# Fitting a nanobody to the helices of FliT

A tyrosine sits among phenylalanines and leucines on a helix of FliT, a flagellar protein from *Pseudoalteromonas phenolica*. That protein is our target, and the binder is a nanobody.

The target sequence: MIVSMQDNLAKITHDLTLLDSLCNKGELEEATELFLKIDSDIKKIANSVDPGVDEELRLALFDVYNQFTLTLQKLHTLKKDVGNKLREYISSKKKLKAYNDI

The starting nanobody: EVQLVESGGGLVQPGGSLRLSCAASGFIFGFFSMSWVRQAPGKGLEWVSYISDLEGSTNYADSVKGRFTISRDNSKNTLYLQMNSLRAEDTASYYCARPGPVGGDFDVWGQGTLVTVSS

Predicted complex (target, then binder):
Amino acid sequence: MIVSMQDNLAKITHDLTLLDSLCNKGELEEATELFLKIDSDIKKIANSVDPGVDEELRLALFDVYNQFTLTLQKLHTLKKDVGNKLREYISSKKKLKAYNDI
Amino acid sequence: EVQLVESGGGLVQPGGSLRLSCAASGFIFGFFSMSWVRQAPGKGLEWVSYISDLEGSTNYADSVKGRFTISRDNSKNTLYLQMNSLRAEDTASYYCARPGPVGGDFDVWGQGTLVTVSS
Repeated sequence: MIVSMQDNLAKITHDLTLLDSLCNKGELEEATELFLKIDSDIKKIANSVDPGVDEELRLALFDVYNQFTLTLQKLHTLKKDVGNKLREYISSKKKLKAYNDI
Repeated sequence: EVQLVESGGGLVQPGGSLRLSCAASGFIFGFFSMSWVRQAPGKGLEWVSYISDLEGSTNYADSVKGRFTISRDNSKNTLYLQMNSLRAEDTASYYCARPGPVGGDFDVWGQGTLVTVSS
């Protein structure tokens, strides 16, 4: 369980490096898809972690999440022409899913 | 154990204001987007508002836009809904809800807090 979560964190860290590279290359479509995957992967791990029980895993998650939020800022810079579309897409997907499940 | 607990509901006159709170525990609150959803007596659920975990961006149902403000304090694990210019049609049980990680569902709900707007 703990080993599996550390493997998942390492995979996310690798994906963050790839996301940064895609942003630098201007590959907006691939960067957007990878961003959504990373967001989902972080939340899956965070959903299974009790923050009061495993401090090392909690701190590792905060480090990964902080790196992720910095990459979002790069996405805003890259996609000035389409930046609102990405943010609106993410917001609309979460809103539509929540609404449809009611 | 993941929990959401709403508070702050009550009886208020039309045009009045209330501030709802939602206390979160058992998960890393700052990592999740959050929503308010309401249910009027004898009616279905209606989504009210959303706040993102990433940029703090917000969205509102047209019925509450300009009157309600969603906010959060991640240091206190608390979600808020400031409700101004309340109307009779705002009478409902208000729930905070956490969207699921892949989207499309709410996987954690609070028990609700009742807001009654009546003269």

Residues are numbered sequentially along each chain, not by an antibody scheme. Nothing here is measured in a lab: every structure and every effect comes from computational prediction. Each variant makes one or two swaps in the template, meaning the best design so far.

## CDR1 and CDR2 around the target's Tyr65

What happens when two greasy CDR1 residues trade identities? The first variant is Ile28→Phe/Phe31→Ile, and the old residues have no contacts to describe because the starting nanobody has no reliable docked position. Predicted affinity is higher, and this becomes the template. Phe28 lies against the target's Ala46, Val49, Pro51, Arg58, Leu61 and Phe62. Ile31 meets Ala46, Leu61, Phe62 and Tyr65, with a backbone hydrogen bond to Lys43. The new arrangement probably fits this largely nonpolar patch better, though the two swaps share the credit.

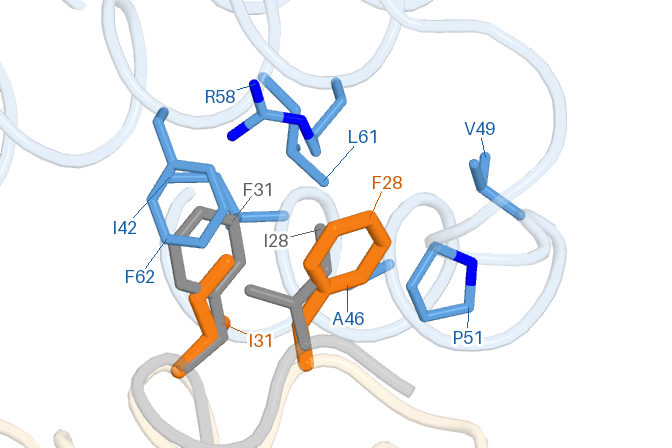
Ile28→Phe/Phe31→Ile near the target's Ala46, Leu61 and Phe62, with old side chains gray, new ones orange and target residues blue. The close-ups each come from a single predicted structure, whose polar contacts are dashed; the description keeps to bonds found in a majority of the models.

Does CDR2 need the charge removed by Asp53→Asn? The aspartate forms a salt bridge with the target's Lys43 and hydrogen bonds with Tyr65, but also sits near the like-charged Asp39. Predicted binding is sharply reduced, and the nanobody no longer docks convincingly. Asparagine is almost the same shape, so the attraction to Lys43 seems to outweigh any repulsion from Asp39.

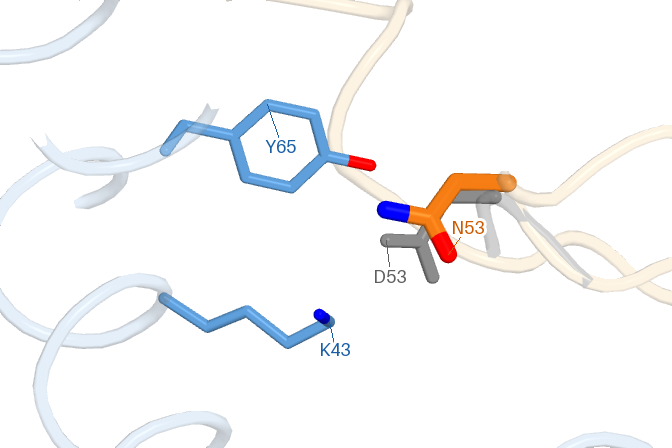
Asp53→Asn overlaid on the template's pose, beside the target's Lys43 and Tyr65.

Is there room in CDR1 for Gly30→Glu? The glycine only grazes the target's Tyr65. Predicted affinity increases, and the swap is kept. Glu30 rests on Phe62 and makes a backbone hydrogen bond to Tyr65. The pose also moves: the binder's Leu45, Trp47 and Phe106 reach the target's Ile102, Lys95 and Ala98, respectively, while the binder's Glu55 loses a hydrogen bond to His76. With no salt bridge from Glu30, added contact looks a likelier cause than charge.

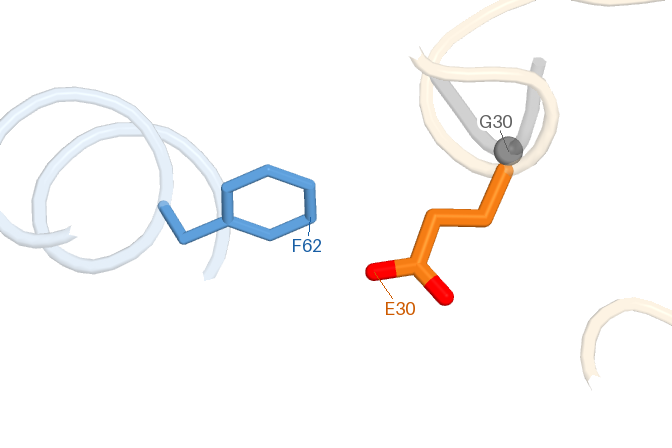
Gly30→Glu next to the target's Phe62.

Can the CDR2 acid move one place along, through Ser52→Asp/Asp53→Asn? Ser52 has no consistent contact, while Asp53 engages the target's Lys43 and Tyr65. This variant is predicted to bind far worse, with no dependable pose. Asn53 has already had that effect alone, and an aspartate next door does not make up for it.

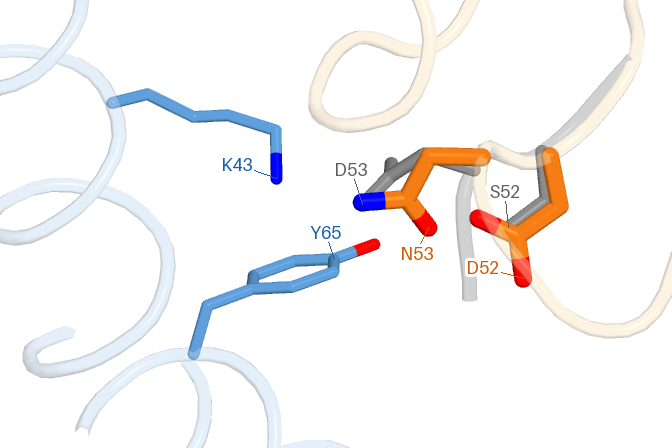
Ser52→Asp/Asp53→Asn overlaid on the template's pose, with the target's Lys43 and Tyr65.

## Along the target's helix from Ser40 to Asn47

What do two polar groups bring to lightly used positions? In Phe27→Tyr/Val102→Asp, the old phenylalanine just brushes the target's Pro51, and the CDR3 valine brushes Ser40 and Lys44. Predicted binding is improved, and both swaps enter the template. Tyr27 still only skims Pro51, but Asp102 gains a hydrogen bond to Ser40 and a salt bridge with Lys44. The pose shifts, parting the binder's Leu45 and Trp47 from their contacts near the target's C-terminus. A polar residue suiting polar neighbors is the natural explanation, although neither swap is tested alone.

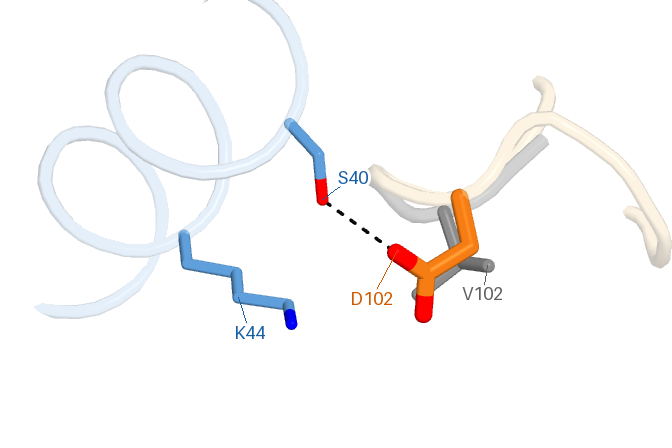
Val102→Asp beside the target's Ser40 and Lys44.

How does a flexible chain compare with a ring in Phe28→Met/Tyr50→Lys? Phe28 spans the patch from the target's Ala46 to Phe62, while Tyr50 in CDR2 has no regular partner. Predicted affinity is lower. Met28 keeps Arg58, Leu61 and Phe62 but misses Ala46, Val49 and Pro51, and Lys50 finds no lasting contact. As the pose moves, Glu30 loses its bond to Tyr65 and Ile31 leaves Leu61. Methionine probably covers the patch less well, though the lysine may contribute.

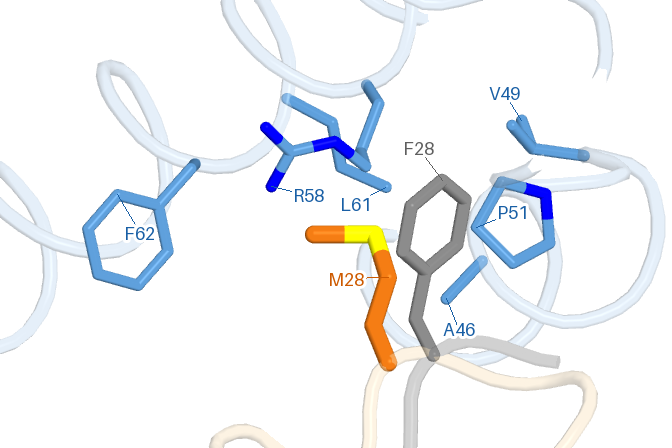
Phe28→Met among the target's Ala46, Val49, Pro51, Arg58, Leu61 and Phe62.

What comes of adding a hydroxyl and removing an acid, in Phe32→Tyr/Asp102→Val? Phe32 lies on the target's Lys43, Ala46 and Asn47, and Asp102 bonds with Ser40 and Lys44. Predicted affinity decreases steeply, and no clear docking remains. Earlier templates dock with Val102, so suspicion falls on Tyr32, whose hydroxyl may not fit against the helix.

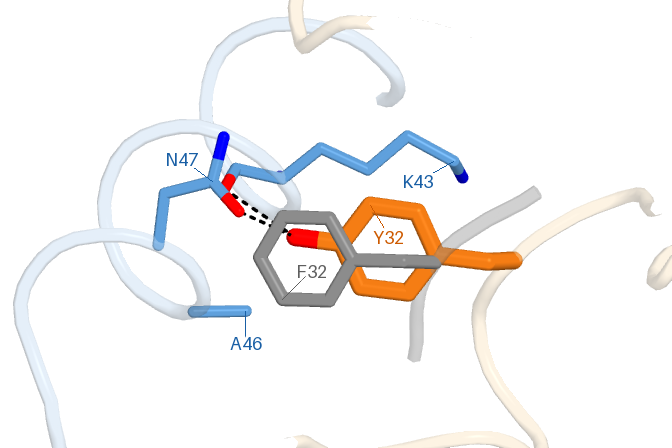
Phe32→Tyr by the target's Lys43, Ala46 and Asn47.

Could a long, charged side chain serve in Ile31→Arg/Tyr50→Ile? Ile31 nestles among the target's Ala46, Leu61, Phe62 and Tyr65, and Tyr50 makes no stable contact. The variant is predicted to bind much worse and has no trustworthy pose. Arginine would put a positive charge into a greasy spot near Lys43, a plausible cause even with a second swap present.

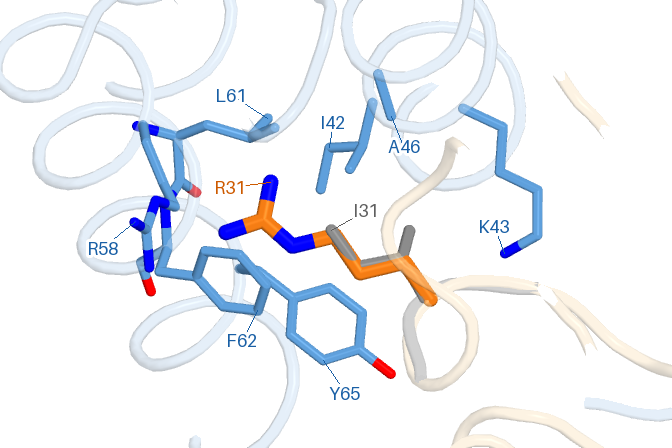
Ile31→Arg overlaid on the template's pose, near the target's Lys43, Ala46, Leu61, Phe62 and Tyr65.

## The aromatic patch at Phe35 and the rim near Pro51

How does the interface respond to Leu54→Asn/Gly103→Tyr? Leu54 in CDR2 sits against the target's Phe35, Tyr65, Phe68 and Leu72, whereas Gly103 in CDR3 has no persistent contact. Predicted affinity is far lower, and the pose becomes uncertain. An amide is probably a poor partner for three rings and a leucine, but a bulky Tyr103 could also disturb its loop.

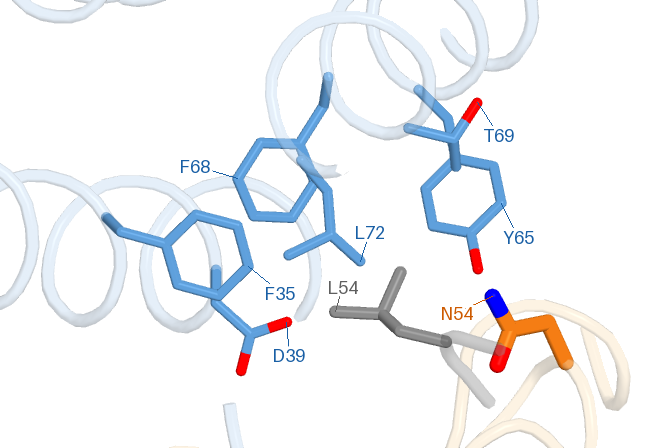
Leu54→Asn overlaid on the template's pose, among the target's Phe35, Tyr65, Phe68 and Leu72.

What about Gly26→Gln/Tyr27→Asp at the start of CDR1? Both old residues make only glancing contact with the target's Pro51. Predicted binding is greatly reduced. In a shifted pose, Gln26 has no steady partner and Asp27 just reaches Phe62. Such small contact changes do not explain the drop; perhaps the glycine or the ring helps shape the loop.

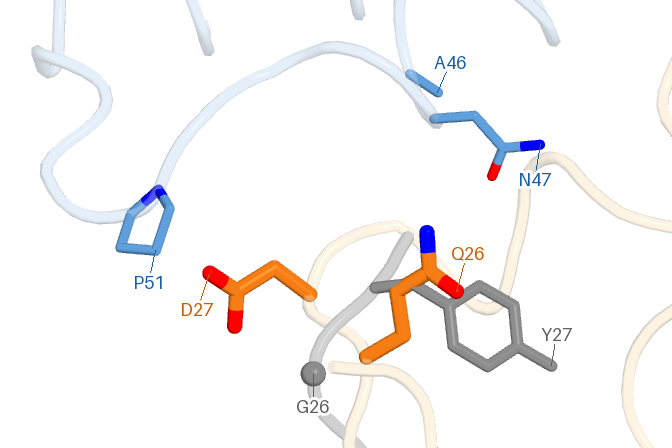
Gly26→Gln/Tyr27→Asp near the target's Ala46, Asn47 and Pro51.

What do two tyrosines do in Phe32→Tyr/Asn59→Tyr? Phe32 covers the target's Lys43, Ala46 and Asn47, while Asn59 has no regular contact. Predicted affinity falls a long way, leaving no credible pose. Tyr32 has now given this result with two different companions, which strengthens the case against it without isolating it.

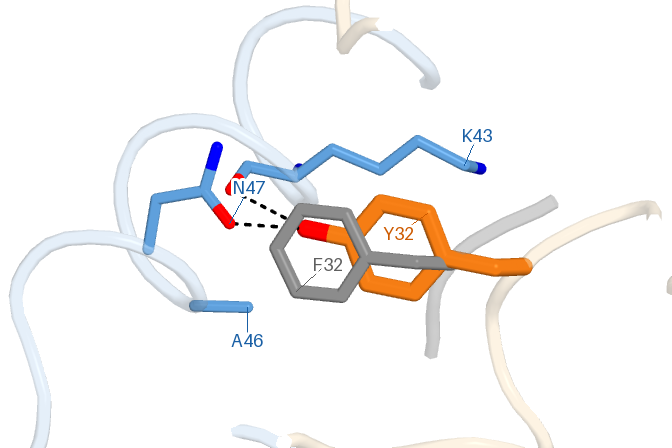
Phe32→Tyr with the target's Lys43, Ala46 and Asn47.

## Around the interface, from CDR3 to the nonpolar patches

Does a small side chain matter in Gly104→Ser? This CDR3 glycine has no consistent contact with the target. Predicted binding is essentially unchanged, and the template stays. Ser104 only grazes the target's Leu96, apparently too little to make a difference.

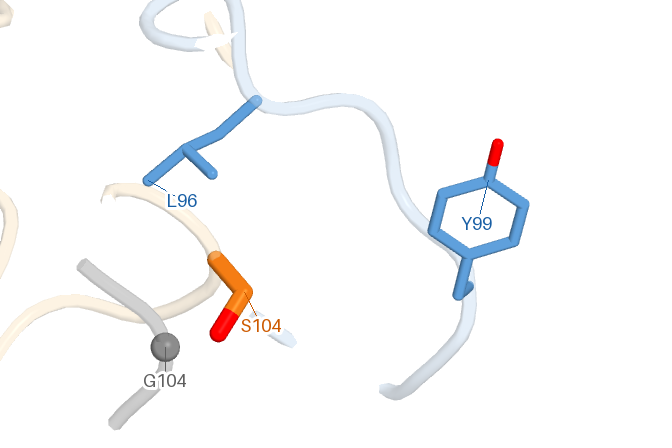
Gly104→Ser near the target's Leu96 and Tyr99.

Can an amide stand in for a ring through Phe28→Asn? Phe28 contacts the target's Ala46, Val49, Pro51, Arg58, Leu61 and Phe62. Predicted affinity is much lower, with no settled pose. This swap comes alone, so position 28 clearly matters to the prediction. Asparagine is likely too small and polar to cover the patch.

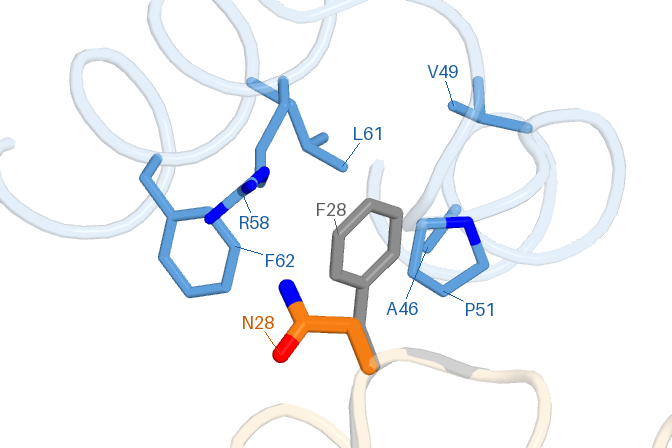
Phe28→Asn overlaid on the template's pose, among the target's Ala46, Val49, Pro51, Arg58, Leu61 and Phe62.

How does CDR2 take Leu54→Asp/Ser57→Gly? Leu54 is surrounded by the target's Phe35, Tyr65, Phe68 and Leu72, and Ser57 has no lasting partner. The nanobody is predicted to bind far worse and cannot be placed reliably. Burying a charge among those residues should be costly, which fits the result with Asn54, though Gly57 might also loosen the loop.

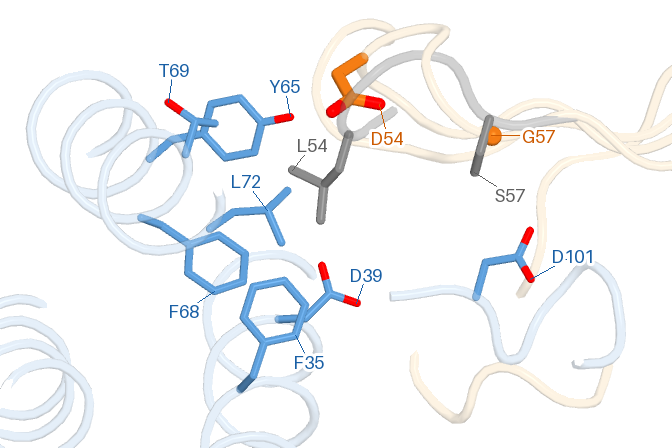
Leu54→Asp/Ser57→Gly overlaid on the template's pose, with the target's Phe35, Tyr65, Phe68 and Leu72.

What if the CDR3 acid is relocated by Asp102→Ser/Gly104→Asp? Asp102 bonds with the target's Ser40 and Lys44, while Gly104 has no steady contact. Predicted affinity stays about level, so the template is retained. Ser102 merely brushes Ser40, and Asp104 finds no partner. The Lys44 salt bridge therefore looks dispensable here; a small polar residue may be enough, or Asp104 may help by keeping the loop's charge.

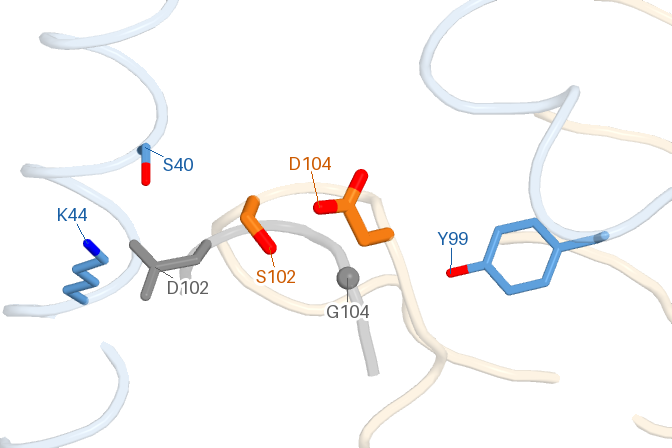
Asp102→Ser/Gly104→Asp with the target's Ser40, Lys44 and Tyr99.

## The target's C-terminal stretch and the surface beside Lys43

What does Tyr50→Asn/Gly104→Ser offer? Neither old residue holds a stable contact with the target. Predicted binding is about the same, and neither swap is carried forward. Asn50 settles against the target's Leu96, and Ser104 skims Lys95 and Tyr99. Touching this end of the target seems to add little.

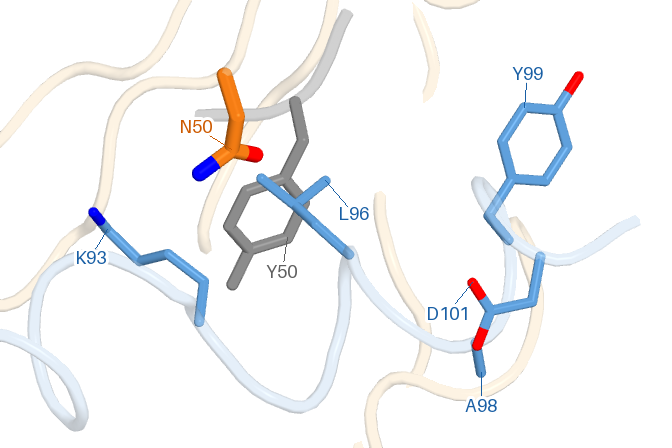
Tyr50→Asn near the target's Lys93, Leu96, Ala98 and Tyr99.

Does a larger ring change the picture in Tyr27→Met/Tyr50→Trp? Tyr27 lightly touches the target's Pro51, and Tyr50 has no regular partner. Predicted affinity decreases. Met27 still grazes Pro51, Trp50 lies on Lys94, and the binder's Trp47 picks up Lys95. These added contacts do not account for the loss, which could come from either swap.

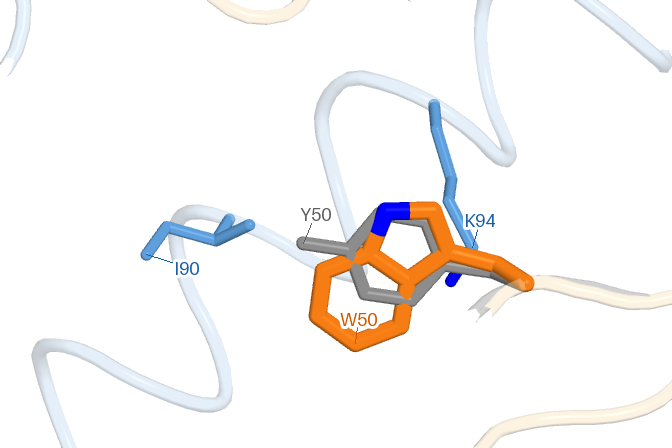
Tyr50→Trp beside the target's Ile90 and Lys94, with the old binder overlaid on the new pose.

How do two positive charges fare in Ile31→Lys/Asn59→Arg? Ile31 fits against the target's Ala46, Leu61, Phe62 and Tyr65, with its backbone bonded to Lys43, while Asn59 has no steady contact. Predicted binding is heavily reduced, and no convincing pose emerges. Together with the Arg31 variant, this suggests that the spot disfavors long, positive side chains, although both tests include another swap.

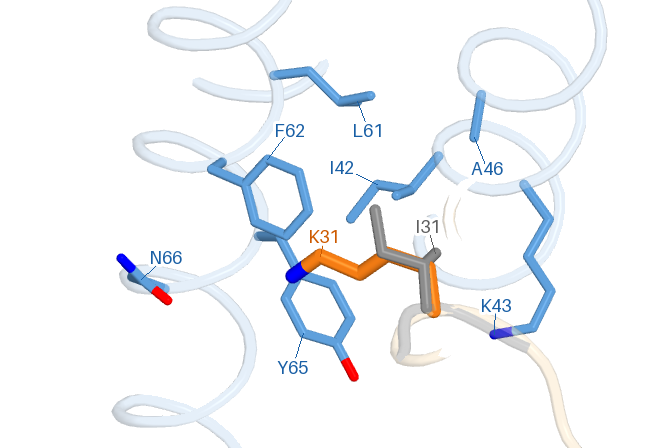
Ile31→Lys overlaid on the template's pose, near the target's Lys43, Ala46, Leu61, Phe62 and Tyr65.

## What FliT asks of a binder

The best design carries Phe27→Tyr/Ile28→Phe/Gly30→Glu/Phe31→Ile/Val102→Asp. It is predicted to bind far better than the starting nanobody, with moderate confidence in the modelled interface.

Its sequence: EVQLVESGGGLVQPGGSLRLSCAASGYFFEIFSMSWVRQAPGKGLEWVSYISDLEGSTNYADSVKGRFTISRDNSKNTLYLQMNSLRAEDTASYYCARPGPDGGDFDVWGQGTLVTVSS

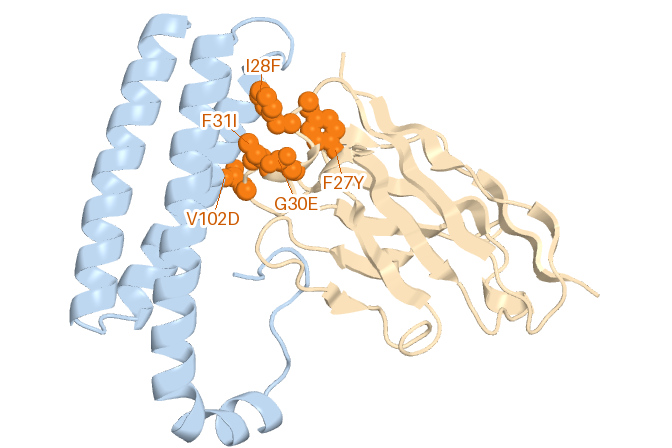
The final complex, with the target pale blue, the binder pale orange and side chains that differ from the start as orange spheres.

The predictions favor nonpolar side chains on two patches flanking the target's Tyr65. On the patch around Ala46, Leu61 and Phe62, they prefer a broad ring at binder position 28 and a compact, greasy residue such as isoleucine at 31. Glu30 adds contact at the edge, and Phe32 lies along the neighboring helix. On the patch formed by Phe35, Phe68 and Leu72, they favor keeping Leu54.

Among the polar contacts, Asp53 facing the target's Lys43 has the strongest support. Binder position 102 accepts aspartate, or serine when paired with Asp104. The model also shows the binder's Arg98 hydrogen bonding to Asn47, Pro101 against Lys43 and Lys44, and Glu55 against Leu72, though no variant tests those positions.

The clearest things to avoid are neutralizing Asp53 and putting a small polar residue at 28. Paired swaps also argue against positive charge at 31, polar residues at 54, tyrosine at 32, and replacing Gly26 and Tyr27 together. Extra contacts from positions 50 and 104 to the target's C-terminal stretch bring no predicted gain.